# Nanobody mutations against a carboxymuconolactone decarboxylase-like protein

The target is a carboxymuconolactone decarboxylase-like domain-containing protein from Betaproteobacteria.

Target sequence: MNTHTPRIAPQTLPLPLDLAERMNRLLPAGMPPPQIFLTVARHGELFKEMVDTGFLGPTGLADRKRLAPMLREAVILRTCATARCDYEFNLHEQTISRRMGLSDAQIADLRQAKPDAALWTPELAAVFQLVDGLVQHLDVDDATWARLRRHFDEAALIEITQLVGHYTGVAMLAALARPAPDSYR

Starting nanobody (VHH), numbered sequentially rather than by an antibody scheme: QVQLQESGGGLVQAGDSLRLSCAASGRTFWIFEMGWFRQAPGKEREFVAGIELYIDKTHYADFVKGRFTISRDNVKNTVYLQMNSLKPEDTAVYYCAAISIFQDLGSSEDSGYWGQGTQVTVSS

Predicted complex (target, then binder):
């Protein structure tokens, strides 16, 4: 068994009352807090502000039901894979990814350097090119732009881009703080 | 905190139809599946039908396939059970249930939510 020591020690349980109240708003009953949330909670004022404004949490500003659940989850997983963030990829895989409609084969494929087009619709294949381009190069070429516009209006593309940015930010914090892996199932 | 309110039960004749409703309120985002269980006197509670709320995938017990249809209103957090061709054997208290997305992480039944039940009685 490997001993894991994070660079930023997570907030300890039980949480102070004000942090516990916010954590309870984020998580369903019975779910242990993910280590990344306990990491953010080491800055208690920021954590509370992020929860109170809807920046942190699954019902936040970027989750207003404009994106299909499977598409949204595939974007999240592909962002994590491209940013090389095993921590957040694994958290989603253990908890929500299959329930959003992704098969085991699709989840495994999102970890690969190049997604297998046979597993995905043209819509999702174009989105993965967008994610990879943004995360790796902060750009996409005009051909990719044209493919995206066949499937998405500008509002949807803005929302997808903000989602990619959000999870890239999660990946950056995980890279710096090295939270211990969560173990749900 | 999720509250479930059933409605639509009652007394009907064999062959009749009935529609049950279950409205969910409170912190409904983490609800993965909603559905119906039933319990006849002296028997264990048994699954009837369910719908996975994120992808609208439906599940039915073998004894009700073809007669019952589960559906939902995306706007109102409400699920419906349309029960056609009712039989006396369908007589039971019907409970709405909501299952947390994390229920299968070893959580007790306390991580799920239950309504108070609505009686369905089918006379011959």
């Amino acid at each position: 068994m490997n001993t894991h020591t994070p660079r930023i020690a997570p907030q300890t349980l039980p949480l102070p009352l004000d942090l516990a109240e916010r954590m309870n708003r984020l998580l369903p009953a019975g779910m242990p807090p993910p280590q990344i949330f306990l990491t953010v909670a080491r800055h208690g004022e920021l954590f509370k502000e992020m929860v109170d404004t809807g920046f942190l949490g699954p019902t936040g500003l970027a989750d207003r039901k404009r994106l299909a659940p499977m598409l949204r989850e595939a974007v999240i997983l592909r962002t994590c894979a491209t940013a090389r963030c095993d921590y957040e990829f694994n958290l989603h895989e253990q908890t929500i990814s299959r329930r959003m409609g992704l098969s085991d084969a699709q989840i495994a494929d999102l970890r690969q350097a190049k997604p297998d087009a046979a597993l995905w619709t043209p819509e999702l294949a174009a989105v993965f090119q967008l994610v990879d381009g943004l995360v790796q190069h902060l750009d996409v070429d005009d051909a990719t732009w044209a493919r995206l516009r066949r499937h998405f209006d500008e509002a949807a593309l803005i929302e997808i881009t903000q989602l990619v940015g959000h999870y890239t930010g999660v990946a950056m914090l995980a890279a710096l703080a090295r939270p211990a892996p969560d173990s749900y199932r | 905190q999720v509250q479930l309110q059933e409605s639509g039960g009652g007394l009907v004749q064999a062959g009749d139809s009935l529609r049950l409703s279950c409205a969910a309120s409170g912190r409904t985002f983490w609800i993965f599946e909603m559905g119906w269980f039933r319990q006849a006197p002296g028997k264990e509670r048994e699954f009837v039908a369910g719908i996975e709320l994120y992808i609208d995938k439906t599940h039915y017990a073998d004894f009700v396939k073809g007669r019952f249809t589960i559906s939902r209103d995306n706007v109102k957090n409400t699920v419906y059970l349309q029960m056609n061709s009712l039989k006396p054997e369908d007589t039971a208290v019907y409970y709405c249930a909501a299952i947390s997305i994390f229920q299968d992480l070893g959580s007790s039944e306390d991580s799920g939510y239950w309504g108070q039940g609505t009686q369905v009685t089918v006379s011959s």

All structures and changes in binding described here are predictions, not measurements.

## 1. R27D/F32D

In the binder's CDR1, R27 hydrogen-bonds to the backbone of target N24 and rests against R25, while F32 lies against target R99. The double mutant is classified as affinity-reducing in the prediction, so the starting design remains the reference. It has no reliable bound structure. Two short carboxylates probably cannot replace a long hydrogen-bond donor and an aromatic ring, even near target arginines.

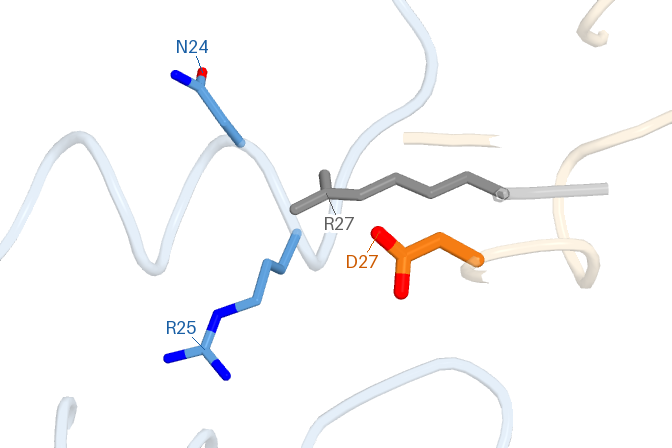
R27D beside target N24 and R25, with the old side chain gray, the new one orange and target residues blue. Each close-up shows one of several predicted models, with close polar atoms joined by dashes; the text goes by what most predictions agree on, which may be fewer bonds.

## 2. F32W/D104G

Binder F32 and D104 both meet target R99, the latter through a salt bridge from CDR3. F32W/D104G makes predicted binding weaker and is dropped. The pose is uncertain, but glycine cannot form the salt bridge, and tryptophan may crowd the site.

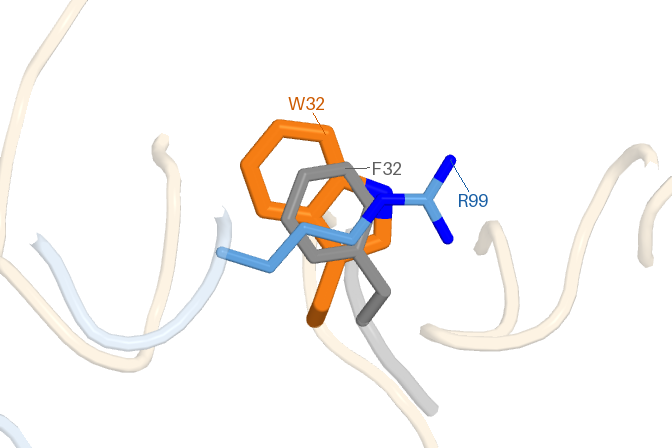
F32W beside target R99.

## 3. F29Y/F32H/F102L

Binder F29 touches target P58 and T59, F32 touches target R99, and F102 in CDR3 touches target P28, M31 and T95. The triple change is predicted to help binding, and this design becomes the reference.

Y29 keeps target P58 and reaches D63, with which it forms a hydrogen bond. H32 stays against target R99, now also contacted by binder Y54, while L102 retains only target M31. The added tyrosine hydroxyl is a plausible contributor, though this design cannot separate the three mutations.

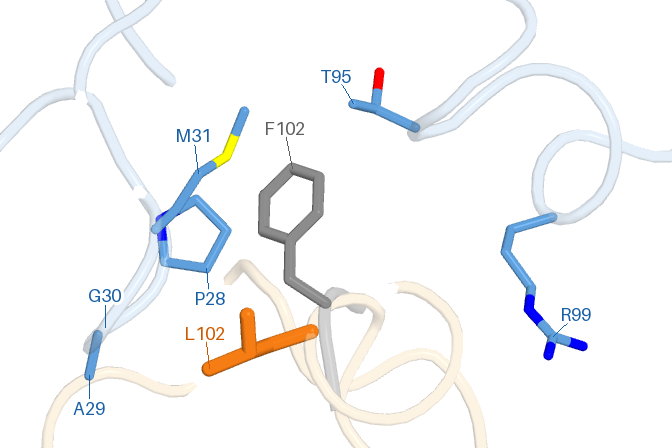
F102L with nearby target residues, including P28, M31 and T95.

## 4. R27K/Y54R

Binder R27 lies against target N24 and bonds to its backbone, and Y54 in CDR2 covers target R99 and M100. By the model's reckoning, the variant is a far weaker binder than the reference and is discarded. No dependable pose emerges. A positive charge replacing a ring beside target R99 may be repelled, and the lysine may add to the cost.

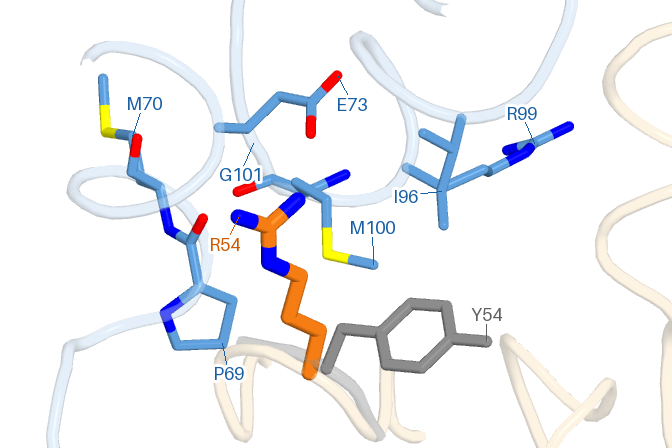
Y54R laid onto the earlier design's pose, near target P69, R99 and M100.

## 5. Y29V

Binder Y29 contacts target P58 and hydrogen-bonds to D63. The mutant's predicted classification is affinity-reducing, so tyrosine stays. The new contacts cannot be assigned, but valine has no hydroxyl and is probably too short to span both target residues.

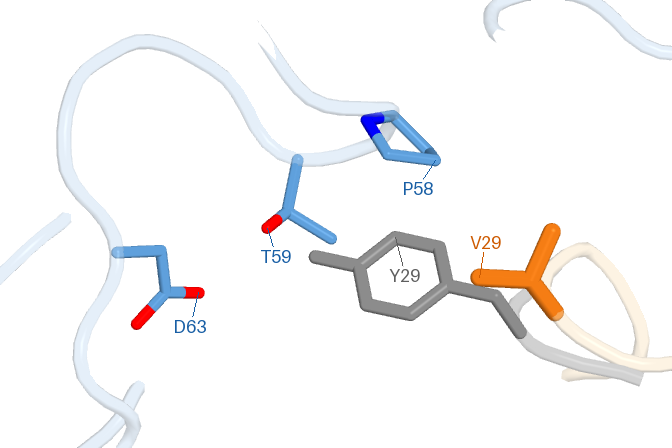
Y29V beside target P58, T59 and D63.

## 6. G106R

Binder G106, in CDR3, has no consistent contact with the target. G106R makes computed binding stronger and joins the reference. The arginine has no steady target partner either, so contacts do not explain the gain. Replacing a flexible glycine may restrain the loop.

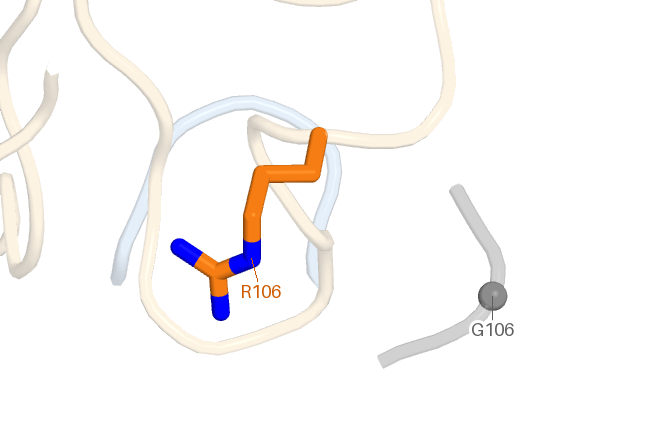
G106R, with the old binder laid onto the new pose and no target residue close enough to draw.

## 7. E109V

Binder E109, further along CDR3, also lacks a lasting target contact. The E109V change is about neutral for predicted binding and is not adopted here. Valine likewise stays off the target, which may be why losing the charge matters little.

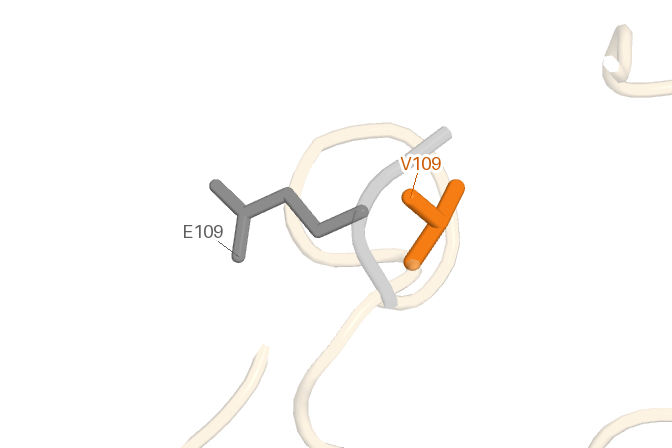
E109V, with no target residue within drawing range.

## 8. I31N

Binder I31 sits between two interface residues of CDR1 without steadily touching the target itself. The model rates the I31N variant a much weaker binder than the reference, so isoleucine stays. The variant cannot be placed with confidence, and no lost contact explains the drop. The hydrophobic side chain may support the loop shape that presents its neighbours.

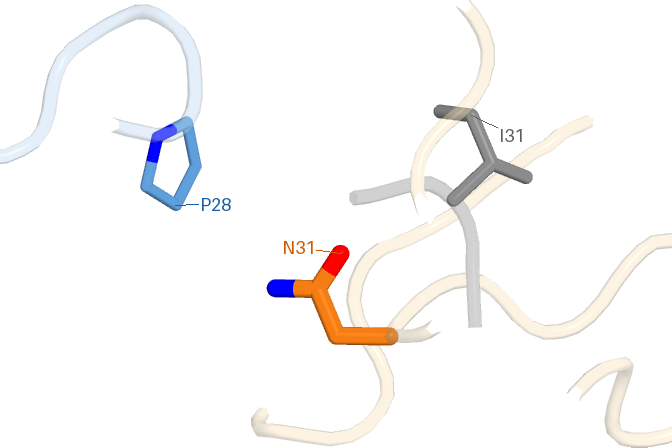
I31N laid onto the earlier design's pose, near target P28.

## 9. I99V/E109V

Neither I99 nor E109 in the binder's CDR3 makes a persistent target contact. The prediction classifies this mutant as strongly affinity-enhancing, and it becomes the reference.

Neither valine engages the target, but binder W30 gains a contact with target I96. Since E109V alone is about neutral, the gain probably depends on I99V, by itself or in combination. A slightly smaller side chain at the base of CDR3 may let the loops settle more closely.

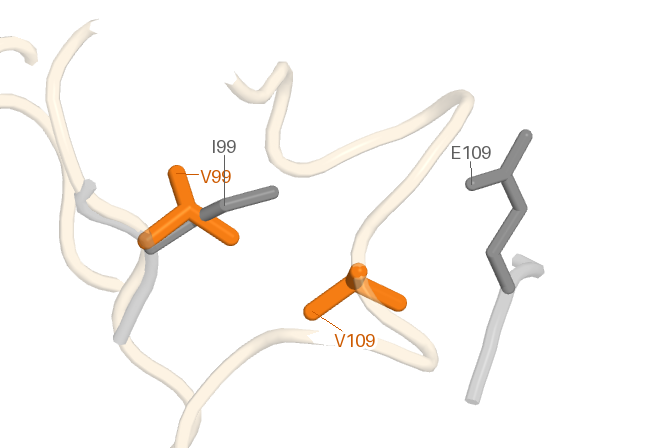
I99V/E109V, with no target residue near enough to show.

## 10. R27K/I101V/Q103S

Binder R27 bonds to the target's N24 backbone and touches R25. Binder I101 nestles among target P28, T95, I96 and R99, and the backbones of I101 and Q103 both hydrogen-bond to that arginine. Together the mutations make modelled binding weaker, and none is kept.

K27 bonds to the backbone at target N24 and L27, and both bonds to R99 survive. However, K27 leaves target R25, and V101 loses target P28 and T95. Reduced packing therefore seems the likelier cause.

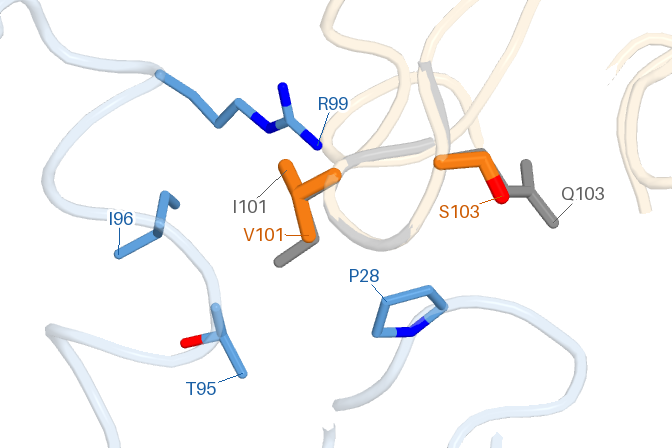
I101V/Q103S beside target P28, T95, I96 and R99.

## 11. R27S/S100A/D104K

Binder R27 engages target N24 and R25, S100 grazes target P28, and D104 pairs with target R99. The change badly hurts predicted binding and is set aside. No trustworthy pose results. Lysine would put a like charge where the salt bridge is, and serine probably lacks the reach of R27.

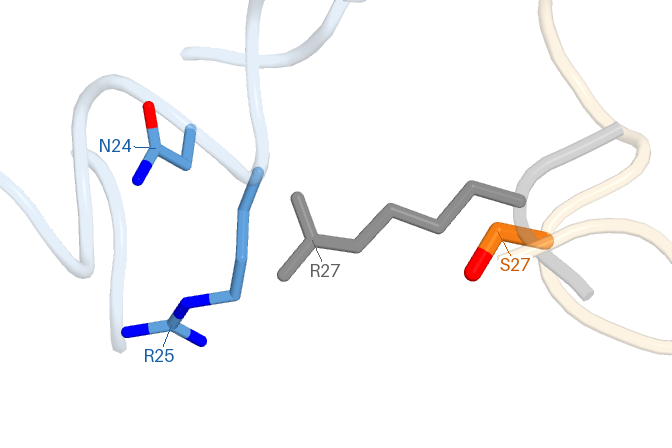
R27S beside target N24 and R25.

## 12. L102P/D104N

In the current reference, binder L102 contacts target M31, T95 and Y184, and D104 supplies the salt bridge to target R99. As modelled, the variant binds far more weakly than the reference, which stands. Its placement is unresolved. Proline may distort a stretch of backbone that bonds to the target, while asparagine removes the negative charge.

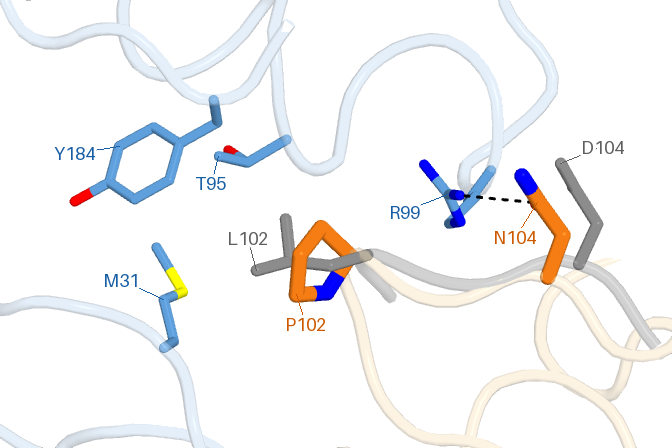
L102P/D104N beside target M31, T95, R99 and Y184.

## 13. Y29I/S100T/I101L

Binder Y29 touches target P58 and T59 and bonds to D63. In CDR3, S100 brushes target P28, and I101 contacts target P28, T95, I96 and R99. The computed classification is affinity-reducing, and the reference is unchanged.

I29 keeps only target P58, while T100 sits against target P28. L101 shifts to target M31, T95 and I96, retaining its backbone bond to R99. Binder R27 also loses target R25, and W30 loses target I96. The missing D63 bond and these scattered losses probably outweigh the new packing.

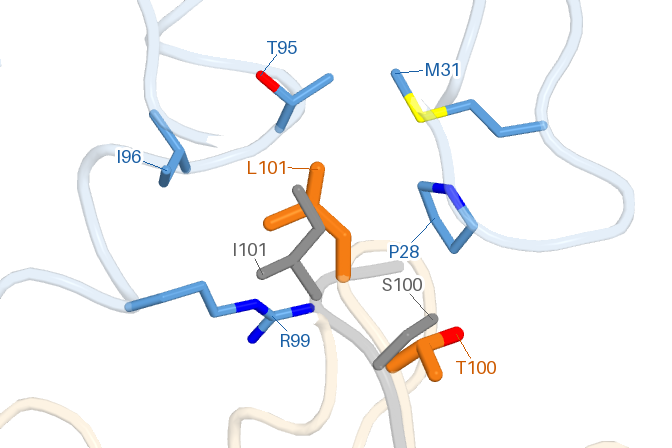
S100T/I101L beside target P28, M31, T95, I96 and R99.

## 14. H32F

Binder H32 rests against target R99, and this mutation restores the starting residue. H32F makes predicted binding weaker, so histidine is retained.

Phenylalanine reaches target I96, R99 and M100, and binder E33 gains a salt bridge to R99. Meanwhile, binder R27, W30 and Y54 lose their packing against target R25, I96 and R99, respectively. The larger ring appears to make its contacts at its neighbours' expense.

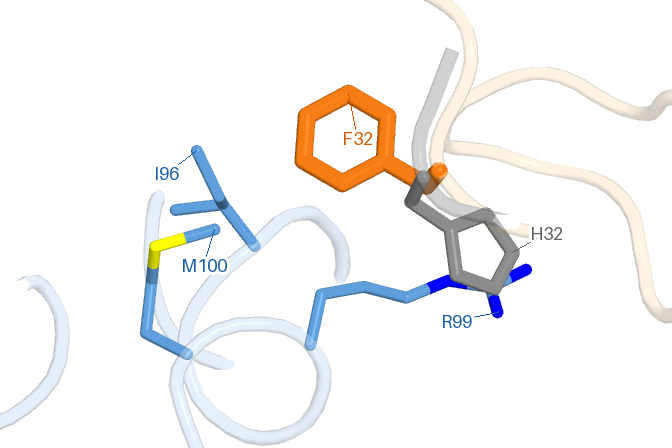
H32F beside target I96, R99 and M100.

## 15. W30I/D104E

Binder W30 bonds to the backbone of target L26 and spreads over L26, L27, P28, P58 and I96. Binder D104 pairs with target R99. The change is expected to hurt binding severely and is not kept.

I30 touches only target P28, and E104 hardly meets target R99. Binder Y29 moves from target T59 and D63 to R25, and binder Y54 loses target R99, although binder E33 gains a salt bridge there. Losing the broad indole and lengthening the acid may both disturb the fit.

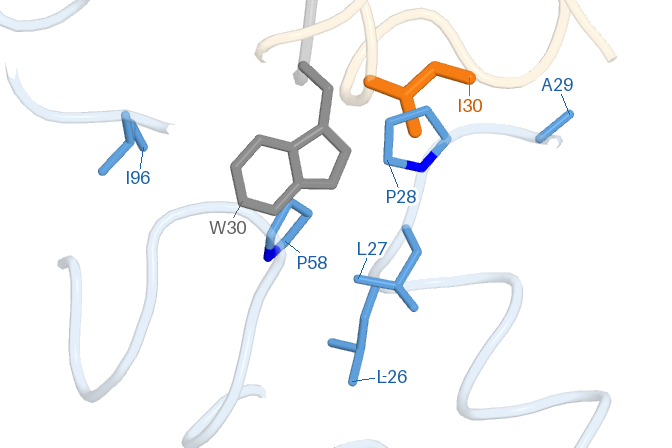
W30I among target L26, L27, P28, A29, P58 and I96.

## 16. Y54M/Q103W

Binder Y54 lies across target R99 and M100, and Q103 bonds to target R99 through its backbone. By the model's reckoning, this variant is a far weaker binder, and the reference stays.

M54 holds only target M100, W103 preserves the backbone bond, and binder W30 loses target I96. The loss may reflect removing an aromatic face from the arginine, adding bulk to CDR3, or both.

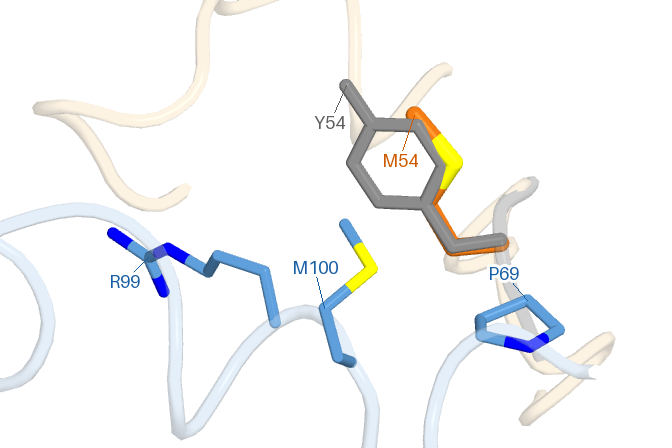
Y54M beside target P69, R99 and M100.

## 17. H32F/R106W

Binder H32 touches target R99, while R106 has no regular target partner. The mutant is classified as strongly affinity-reducing in the prediction and is not carried forward.

F32 again reaches target I96, R99 and M100, and binder E33 pairs with R99. Binder Y54 trades target R99 for P69, W30 loses target I96, and I101 stops packing against target R99. The drop exceeds that of H32F alone, suggesting an added, probably indirect, cost from R106W.

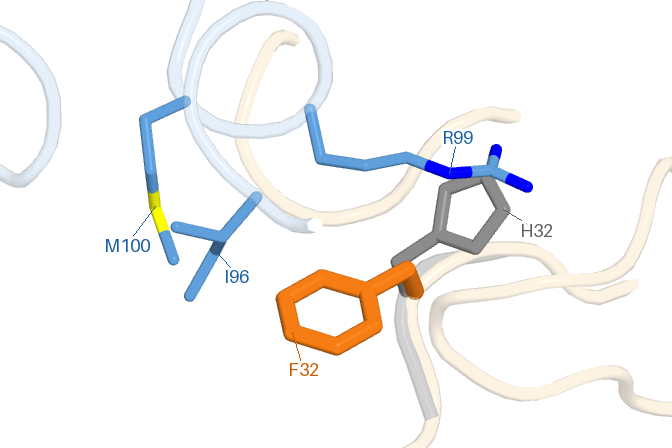
H32F in the double mutant, beside target I96, R99 and M100.

## What the target wants from a binder

The best design carries F29Y/F32H/I99V/F102L/G106R/E109V. It is predicted to bind far better than the starting nanobody, with a confidently modelled interface.

Final sequence: QVQLQESGGGLVQAGDSLRLSCAASGRTYWIHEMGWFRQAPGKEREFVAGIELYIDKTHYADFVKGRFTISRDNVKNTVYLQMNSLKPEDTAVYYCAAVSILQDLRSSVDSGYWGQGTQVTVSS

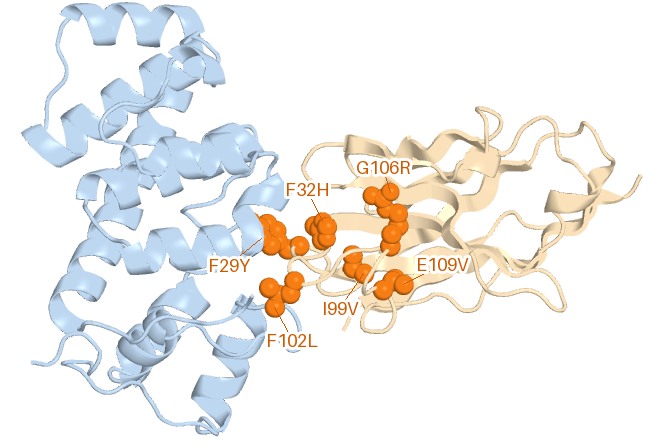
The whole final complex, with the target pale blue, the binder pale orange and side chains that differ from the start as orange spheres.

The predictions favor a binder that surrounds target R99, using a short acid at 104, histidine rather than phenylalanine at 32, tyrosine at 54, and backbone hydrogen bonds from 101 and 103. Aliphatic side chains cover the adjoining surface: I101 on target P28, T95 and I96, L102 on target M31, T95 and Y184, and I55 on target M100 and G101.

In CDR1, they favor large side chains that both pack and donate hydrogen bonds: R27 to the target's N24 backbone, Y29 to target D63, and W30 to the target's L26 backbone. Away from direct contact, they favor binder I31, V99 (tested only alongside V109) and R106, possibly for loop shape.

The predictions disfavor aliphatic replacements for binder Y29 and asparagine at 31. Designs that replace binder R27, W30, Y54, I101 or D104 also all fare worse, though each carries several mutations, so the individual costs remain uncertain. Extra contacts at one position are best avoided when they displace those of its neighbours.